# Side-chain replacements in a minibinder against a Haladaptatus DUF7344 protein

The target was a DUF7344 domain-containing protein from Haladaptatus, possibly represented here by a single domain. The site comprised helical residues and adjoining loops, faced by two helices of a 70-residue binder.

Target sequence: MFGRLFGRQPVSSPIHLSRDELFNLCRVERRRHAITIMADVEDVIPMRTLVDEVTSREFGPDWTTNQRTTVYTTFYQQHVSILDDADVLSAPDGPSGSLYPEANAEPLAELLSFIETISD

Starting binder: MYEKIKQELEPILFKLHQILLDLENLLKKNGISENDPLFKEAMKAVEEAIEAVDKALDKVEEKIEEEEAQ

Structure prediction before any mutation:
């Protein structure tokens, strides 16, 4: 991990993701929600808490267990690993444990926020 | 001790979520109503198990926080 950029730039971080990797990461609404949430995490968030917040954003505050199940299983099987690989979060105790924000969370959330201001 | 229990419960919670998803898919694939009495009881039992394991994880996490505060 040595030599990775830890500094901050305004909107675009100098962290290397190809354009295709960036678009693939951000094309999925659930991953966009997770990025935004992780950017506001100070130290740690349990995966169950991330999933509940994503479920609330997708389905509303009165979500059902069936709705949570669809979100939970995709995070367990796919999204935690994808977000870890993109340095948005790390999951040292596995995908269902504690999640830690990583260097790309804030700049990606800033990018997503900018996109929202110029789109409908 | 509580950290180990947390680590063992977390995959159990995933398995319960997977079972619920598999039951829903079974019903949809075979055109069975969610209100069919036999399957409604099975679905509810799995949902209640998910809720119970979530509560158990909440309690385990509270115990871990208490140990860390010592």
């Amino acid at each position: 991990m040595f030599g990775r950029l830890f500094g901050r730039q305004p909107v675009s971080s100098p962290i290397h993701l190809s354009r295709d990797e960036l678009f693939n990461l951000c094309r999925v609404e659930r991953r966009r929600h997770a990025i935004t949430i992780m950017a506001d995490v100070e130290d740690v968030i349990p995966m169950r808490t991330l999933v509940d917040e994503v479920t609330s954003r997708e389905f509303g505050p009165d979500w059902t267990t069936n709705q949570r199940t669809t979100v939970y299983t995709t995070f367990y099987q796919q999204h935690v690993s994808i977000l870890d690989d993109a340095d948005v979060l790390s999951a040292p105790d596995g995908p269902s444990g504690s999640l830690y924000p990583e260097a790309n969370a804030e700049p990606l959330a800033e990018l997503l926020s900018f996109i929202e201001t110029i789109s409908d | 001790m509580y950290e180990k229990i947390k680590q063992e419960l977390e995959p159990i919670l995933f398995k319960l979520h997977q079972i619920l998803l598999d039951l829903e898919n079974l019903l949809k694939k075979n055109g069975i109503s969610e209100n069919d009495p036999l399957f409604k009881e099975a679905m509810k039992a799995v949902e209640e198990a998910i809720e119970a394991v979530d509560k158990a994880l909440d309690k385990v996490e509270e115990k871990i926080e208490e140990e860390e505060a010592q």

All structures and outcomes came from computational prediction, not laboratory measurement. Every replacement was in the binder, and each mutant was compared with the baseline, the best design up to that point.

## p.His17Asn

In the binder's first helix, His17 hydrogen-bonded to target Arg68 and Thr69 and lay against Thr69 and Tyr72. The mutant was predicted to bind about equally well and was not retained. Asparagine kept everything except the Arg68 bond, which therefore seemed dispensable.

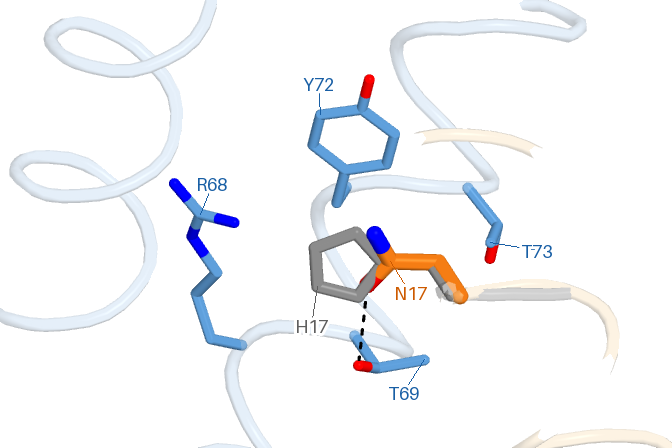
The p.His17Asn replacement, with the old side chain gray, the new one orange, and target Arg68, Thr69, Tyr72 and Thr73 blue. Each close-up shows one of several predicted models, with close polar atoms joined by dashes; only those that persist from model to model count as bonds in the text.

## p.Leu21Ser

Leu21, one turn further along, grazed target Thr69 and Thr73. Predicted binding was essentially unchanged, and the baseline stood. Serine only brushed Thr69, suggesting that leucine had contributed little.

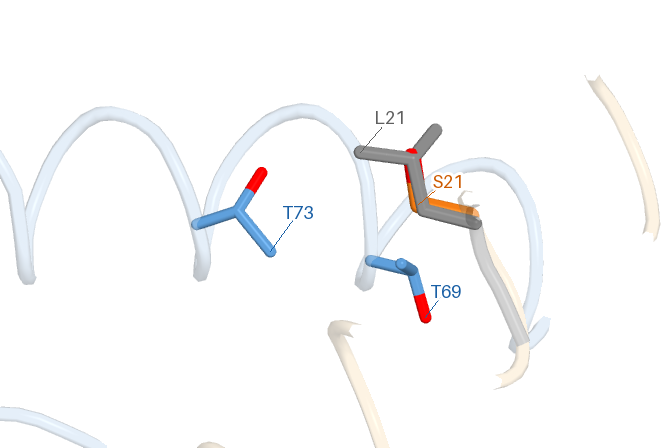
The p.Leu21Ser replacement with target Thr69 and Thr73.

## p.Glu51Gln

Glu51, in the second helix, made marginal contact with target Thr65. The mutant was a comparable predicted binder and was set aside. Its neutral amide hydrogen-bonded to Thr65 without evident benefit.

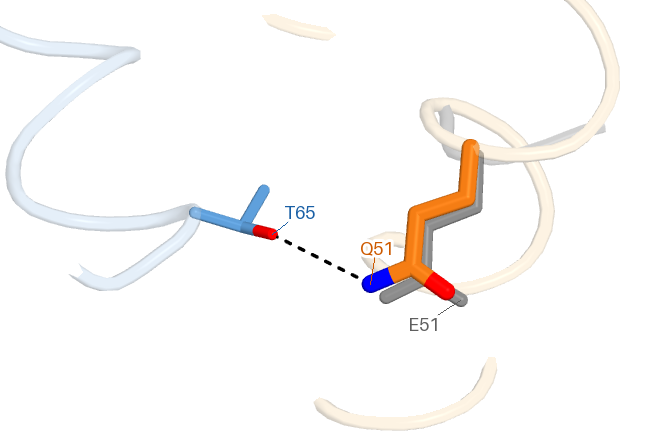
The p.Glu51Gln replacement with target Thr65.

## p.Leu13Phe

Leu13, in the first helix, rested against target Arg48 and Tyr72. This mutant was a better predicted binder and became the baseline. Phenylalanine kept both contacts and reached target Arg68, although binder His17 lost its bond to that residue. A broad ring probably suited the flat faces of the arginine and tyrosine side chains.

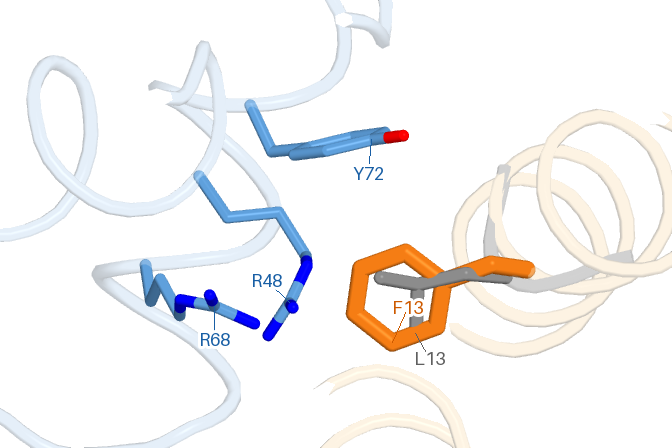
The p.Leu13Phe replacement with target Arg48, Arg68 and Tyr72.

## p.Asp54Tyr

Asp54, in the second helix, formed salt bridges with target Arg48 and Arg68, plus a backbone hydrogen bond with Arg48. The mutant was predicted to bind far worse and was rejected.

Tyrosine touched target Arg48 and Asp52 and hydrogen-bonded to the latter, but both bridges vanished. Binder Glu10 also lost its bond to target Ser96, and binder Phe14 its contacts with Thr73 and Gln77. A bulky, uncharged ring apparently could not substitute for a carboxylate shared by two arginines.

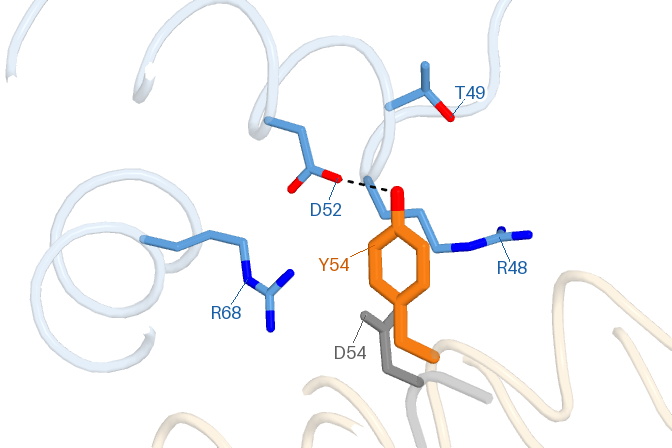
The p.Asp54Tyr replacement with target Arg48, Thr49, Asp52 and Arg68.

## p.Glu10Asp, p.His17Asn and p.Leu21Ile

Along the first helix, Glu10 touched and hydrogen-bonded to target Ser96, while His17 bonded to Thr69 and lay against Thr69 and Tyr72. Leu21 now rested on target Thr69 and Thr73. The combination was predicted to bind better, and all three replacements were carried forward.

Each new residue preserved its predecessor's contacts, and binder Lys6 gained a hydrogen bond to the backbone of target Ser96. The more compact side chains may have fitted more closely, but none could be credited individually.

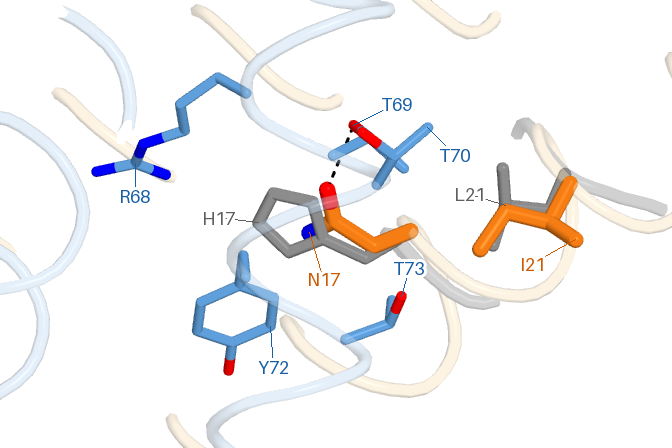
The p.His17Asn and p.Leu21Ile replacements with target Arg68, Thr69, Thr70, Tyr72 and Thr73.

## p.Phe14Tyr, p.Ile21Ala and p.Glu61Ile

In the first helix, Phe14 nestled against target Tyr72, Thr73, Tyr76 and Gln77, and Ile21 against Thr69 and Thr73. Glu61, in the second, formed a salt bridge with target Arg48. A far poorer predicted binder resulted and was discarded. It could not be placed reliably on the target, leaving the added hydroxyl, reduced packing and lost charge all possible causes.

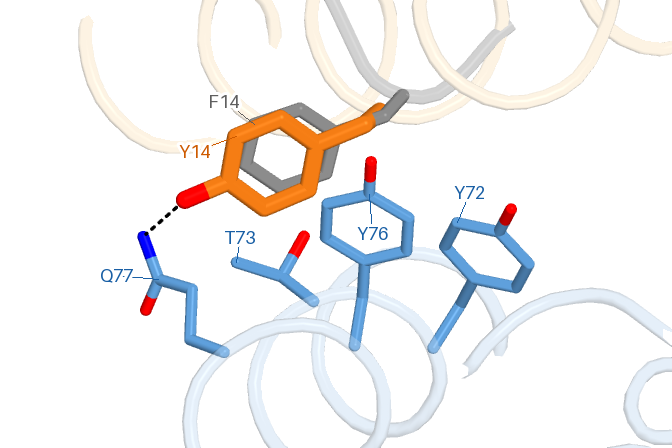
The p.Phe14Tyr replacement with target Tyr72, Thr73, Tyr76 and Gln77.

## p.Glu61Lys

This replacement reversed the charge of Glu61, a salt-bridge partner of target Arg48. The mutant was predicted to bind much worse and was dropped. No dependable binding orientation emerged, plausibly because lysine turned attraction to the arginine into repulsion.

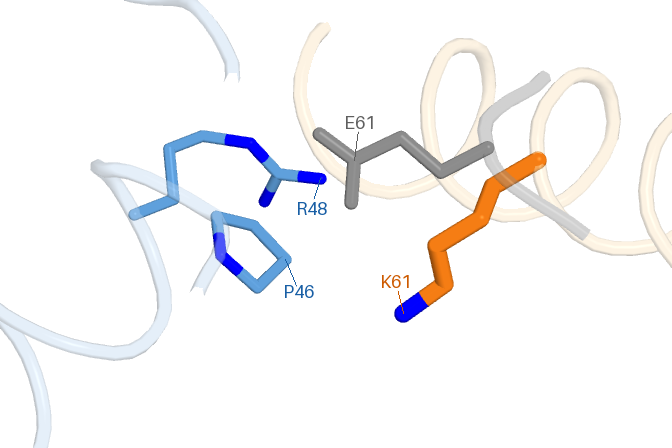
The p.Glu61Lys mutant overlaid on the baseline pose, with target Pro46 and Arg48.

## p.Lys6Phe

Lys6, early in the first helix, hydrogen-bonded to the backbone of target Ser96. The phenylalanine mutant was predicted to bind better and was adopted as the baseline. Its ring only skimmed target Ser96 and Gly97, and binder Asp10 stopped packing against Ser96 while keeping its hydrogen bond. These contacts did not explain the gain.

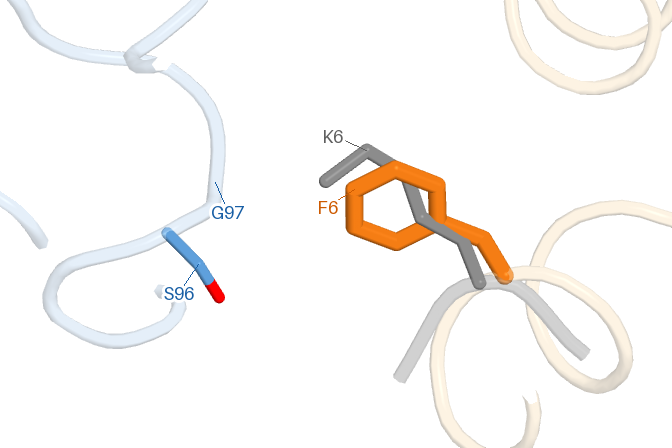
The p.Lys6Phe replacement with target Ser96 and Gly97.

## p.Leu26Phe

Leu26, in the first helix, had no persistent target contact. The mutant was predicted to bind much as before and was not kept. Phenylalanine likewise stayed clear of the target.

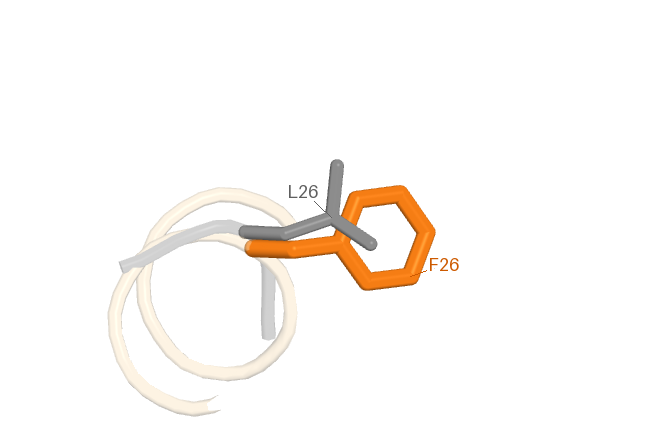
The p.Leu26Phe replacement, with no target residue near enough to draw.

## p.Phe13His

Phe13 lay against target Arg48 and Tyr72 in this baseline. Histidine gave a poorer predicted binder, so phenylalanine stayed. The new ring still touched target Tyr72 and hydrogen-bonded to it and Arg68, but no longer rested on Arg48. Broad nonpolar coverage seemed more valuable here than added hydrogen bonds.

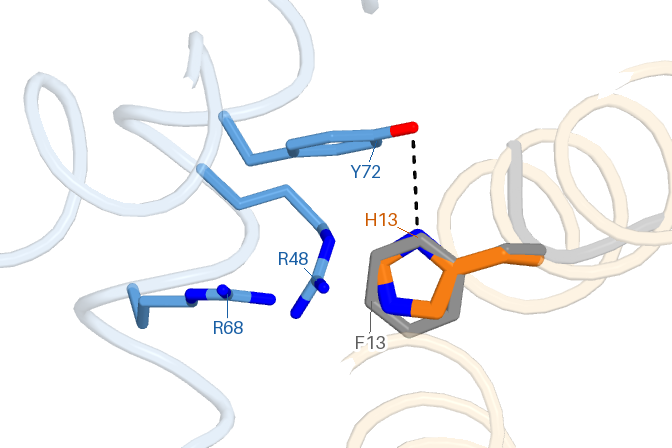
The p.Phe13His replacement with target Arg48, Arg68 and Tyr72.

## p.Lys59Ile

Lys59, in the second helix, did not consistently engage the target. Predicted binding stayed level, and the baseline was kept. Isoleucine made no lasting contact either, and binder Glu51 ceased packing against target Thr65 at no apparent cost.

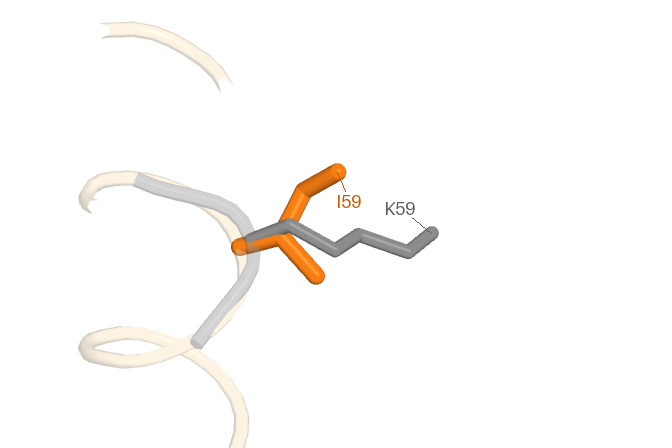
The p.Lys59Ile replacement, with no target residue within drawing range.

## p.Glu51Gln, p.Leu57Asp and p.Glu61Trp

On the second helix, Glu51 now touched and hydrogen-bonded to target Thr65. Leu57 lay against target Arg48 and shared a backbone hydrogen bond with it, while Glu61 formed a salt bridge to it. The mutant was a much poorer predicted binder and was abandoned.

Gln51 kept the Thr65 bond, Asp57 touched and bridged to Arg48, and Trp61 rested on target Pro46. Binder Asp10 regained packing against target Ser96, but the backbone bond and the bridges from binder positions 58 and 61 disappeared. Because p.Glu51Gln had been neutral earlier, disruption around Arg48 was the likelier cause.

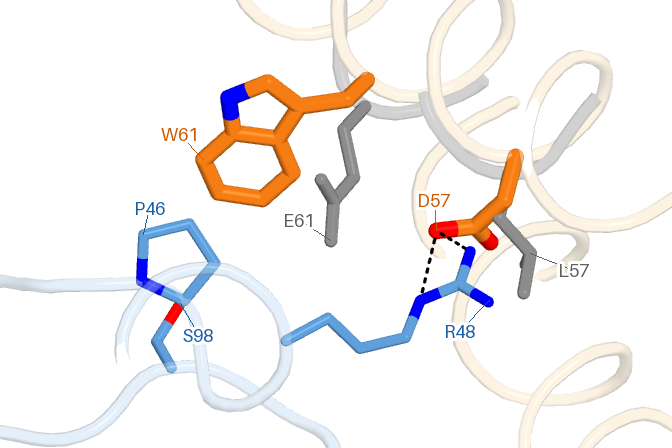
The p.Glu61Trp and p.Leu57Asp replacements with target Pro46, Arg48 and Ser98.

## p.Phe13Leu, p.Phe14Leu and p.Asp54Lys

Phe13 and Phe14 together covered target Arg48, Tyr72, Thr73, Tyr76 and Gln77, while Asp54 bridged Arg48 and Arg68. This mutant was predicted to bind far worse and was not pursued. Its placement was uncertain. Removing two rings and putting a positive charge beside two arginines could both have contributed.

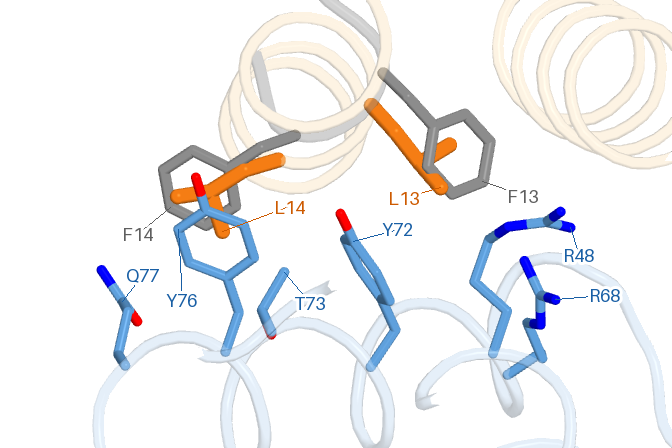
The p.Phe14Leu and p.Phe13Leu replacements overlaid on the baseline pose, with target Arg48, Arg68, Tyr72, Thr73, Tyr76 and Gln77.

## p.Glu8Lys

Glu8, in the first helix, lacked a stable target partner. The mutant was a similar predicted binder and was passed over. Lysine found no partner either, probably explaining why charge reversal was tolerated.

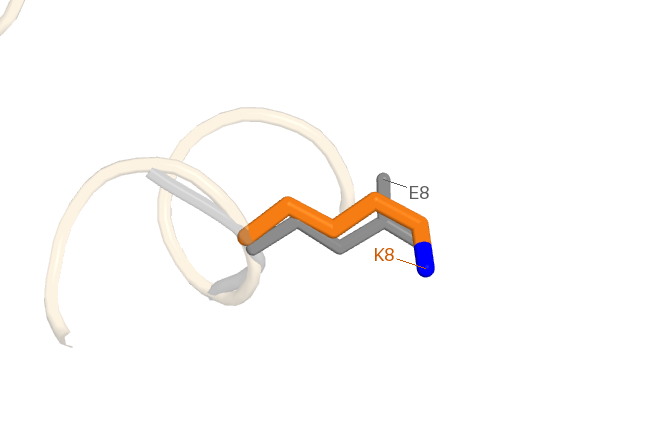
The p.Glu8Lys replacement, with no target residue close enough to show.

## p.Glu68Lys

Glu68, near the end of the second helix, had no regular contact with the target. Predicted binding hardly differed, leaving the baseline in place. Lysine also remained outside the interface.

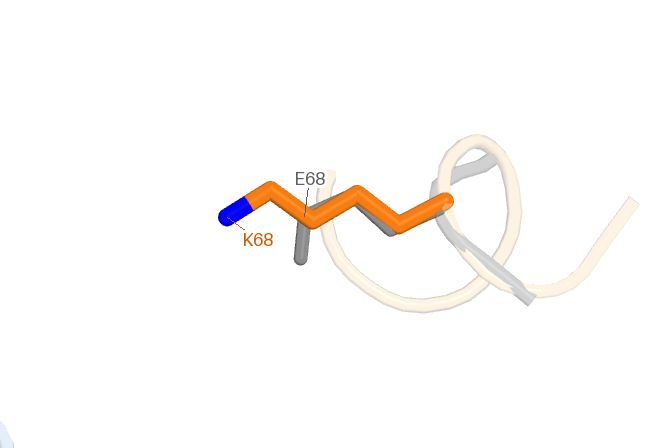
The p.Glu68Lys replacement, too distant for any target residue to appear.

## p.Asn17Glu

Asn17 hydrogen-bonded to target Thr69 and sat against Thr69 and Tyr72. Glutamate made a far poorer predicted binder and was rejected. No trustworthy pose was obtained. Since histidine and asparagine had both been accommodated, the cost of partly burying a negative charge was a plausible cause.

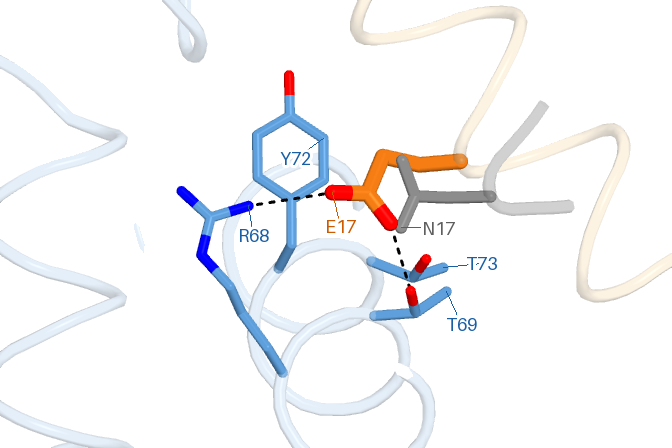
The p.Asn17Glu replacement with target Arg68, Thr69, Tyr72 and Thr73.

## p.Asn17Trp, p.Glu24Ser and p.Glu47Gln

Asn17 engaged target Thr69 and Tyr72, and Glu24, further along the first helix, hydrogen-bonded to Asn66. Glu47, in the second, touched target Thr65. The mutant was predicted to bind much worse and was discarded. It lacked a credible pose. Tryptophan may have crowded the interface, and serine may have fallen short of Asn66, but the effects were inseparable.

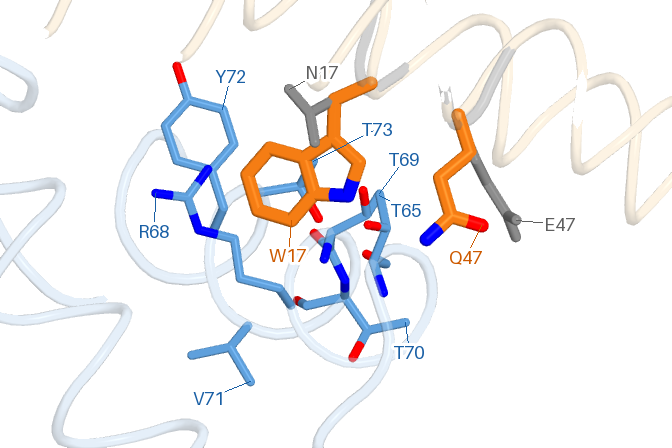
The p.Asn17Trp and p.Glu47Gln replacements overlaid on the baseline pose, with target residues including Thr65, Arg68, Thr69 and Tyr72.

## p.Asp10Tyr

Asp10 hydrogen-bonded to the target loop at Ser96. With tyrosine, the design was predicted to bind far worse, so aspartate remained. The complex could not be modelled with confidence. Both acidic residues had bonded to Ser96, suggesting that the bulky, neutral ring lost this anchor or did not fit.

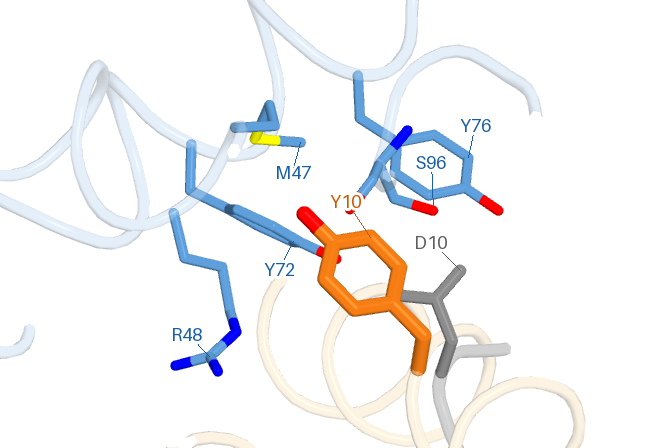
The p.Asp10Tyr mutant overlaid on the baseline pose, with target Met47, Arg48, Tyr72, Tyr76 and Ser96.

## Final design and target preferences

The best design carried p.Lys6Phe, p.Glu10Asp, p.Leu13Phe, p.His17Asn and p.Leu21Ile. It was a far better predicted binder than the starting design, with a confidently modelled interface.

Final binder: MYEKIFQELDPIFFKLNQILIDLENLLKKNGISENDPLFKEAMKAVEEAIEAVDKALDKVEEKIEEEEAQ

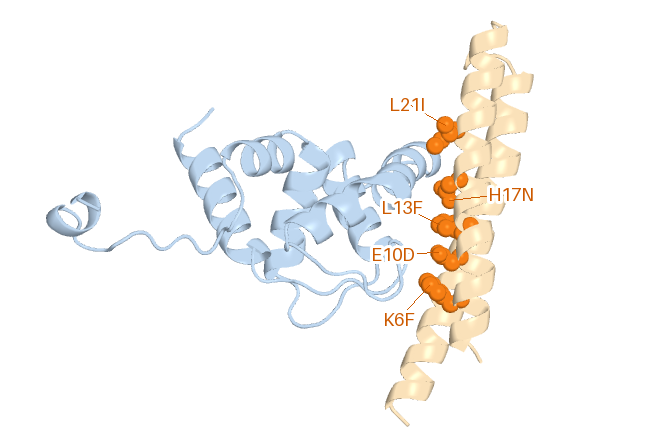
The final complex, with the target pale blue, the binder pale orange, and side chains differing from the start as orange spheres.

On the binder's first helix, the predictions favored phenylalanine at 13, against target Arg48 and Tyr72, and a modest, uncharged hydrogen-bonding residue at 17, facing Thr69. They also favored an acid at 10, bonding to target Ser96, and, for unclear reasons, phenylalanine at 6. Binder Phe14 covered the target patch from Tyr72 to Gln77, although it was never varied alone. Binder Leu20, Ile21 and Glu24 extended the interface across target Thr73, Thr69 and Asn66.

On the second helix, the predictions favored keeping the acids at 54, 58 and 61 around target Arg48, with Asp54 also reaching Arg68 and Leu57 packed alongside. Binder Glu47, Ile50 and Glu51 met target Thr65. The replacements tried at binder positions 8, 26, 59 and 68, outside the interface, made little difference.

The predictions argued against losing or reversing the charges at binder positions 54 and 61, and against tyrosine at 10, histidine at 13 or glutamate at 17. New hydrogen bonds did not compensate for lost salt bridges or aromatic packing in these models.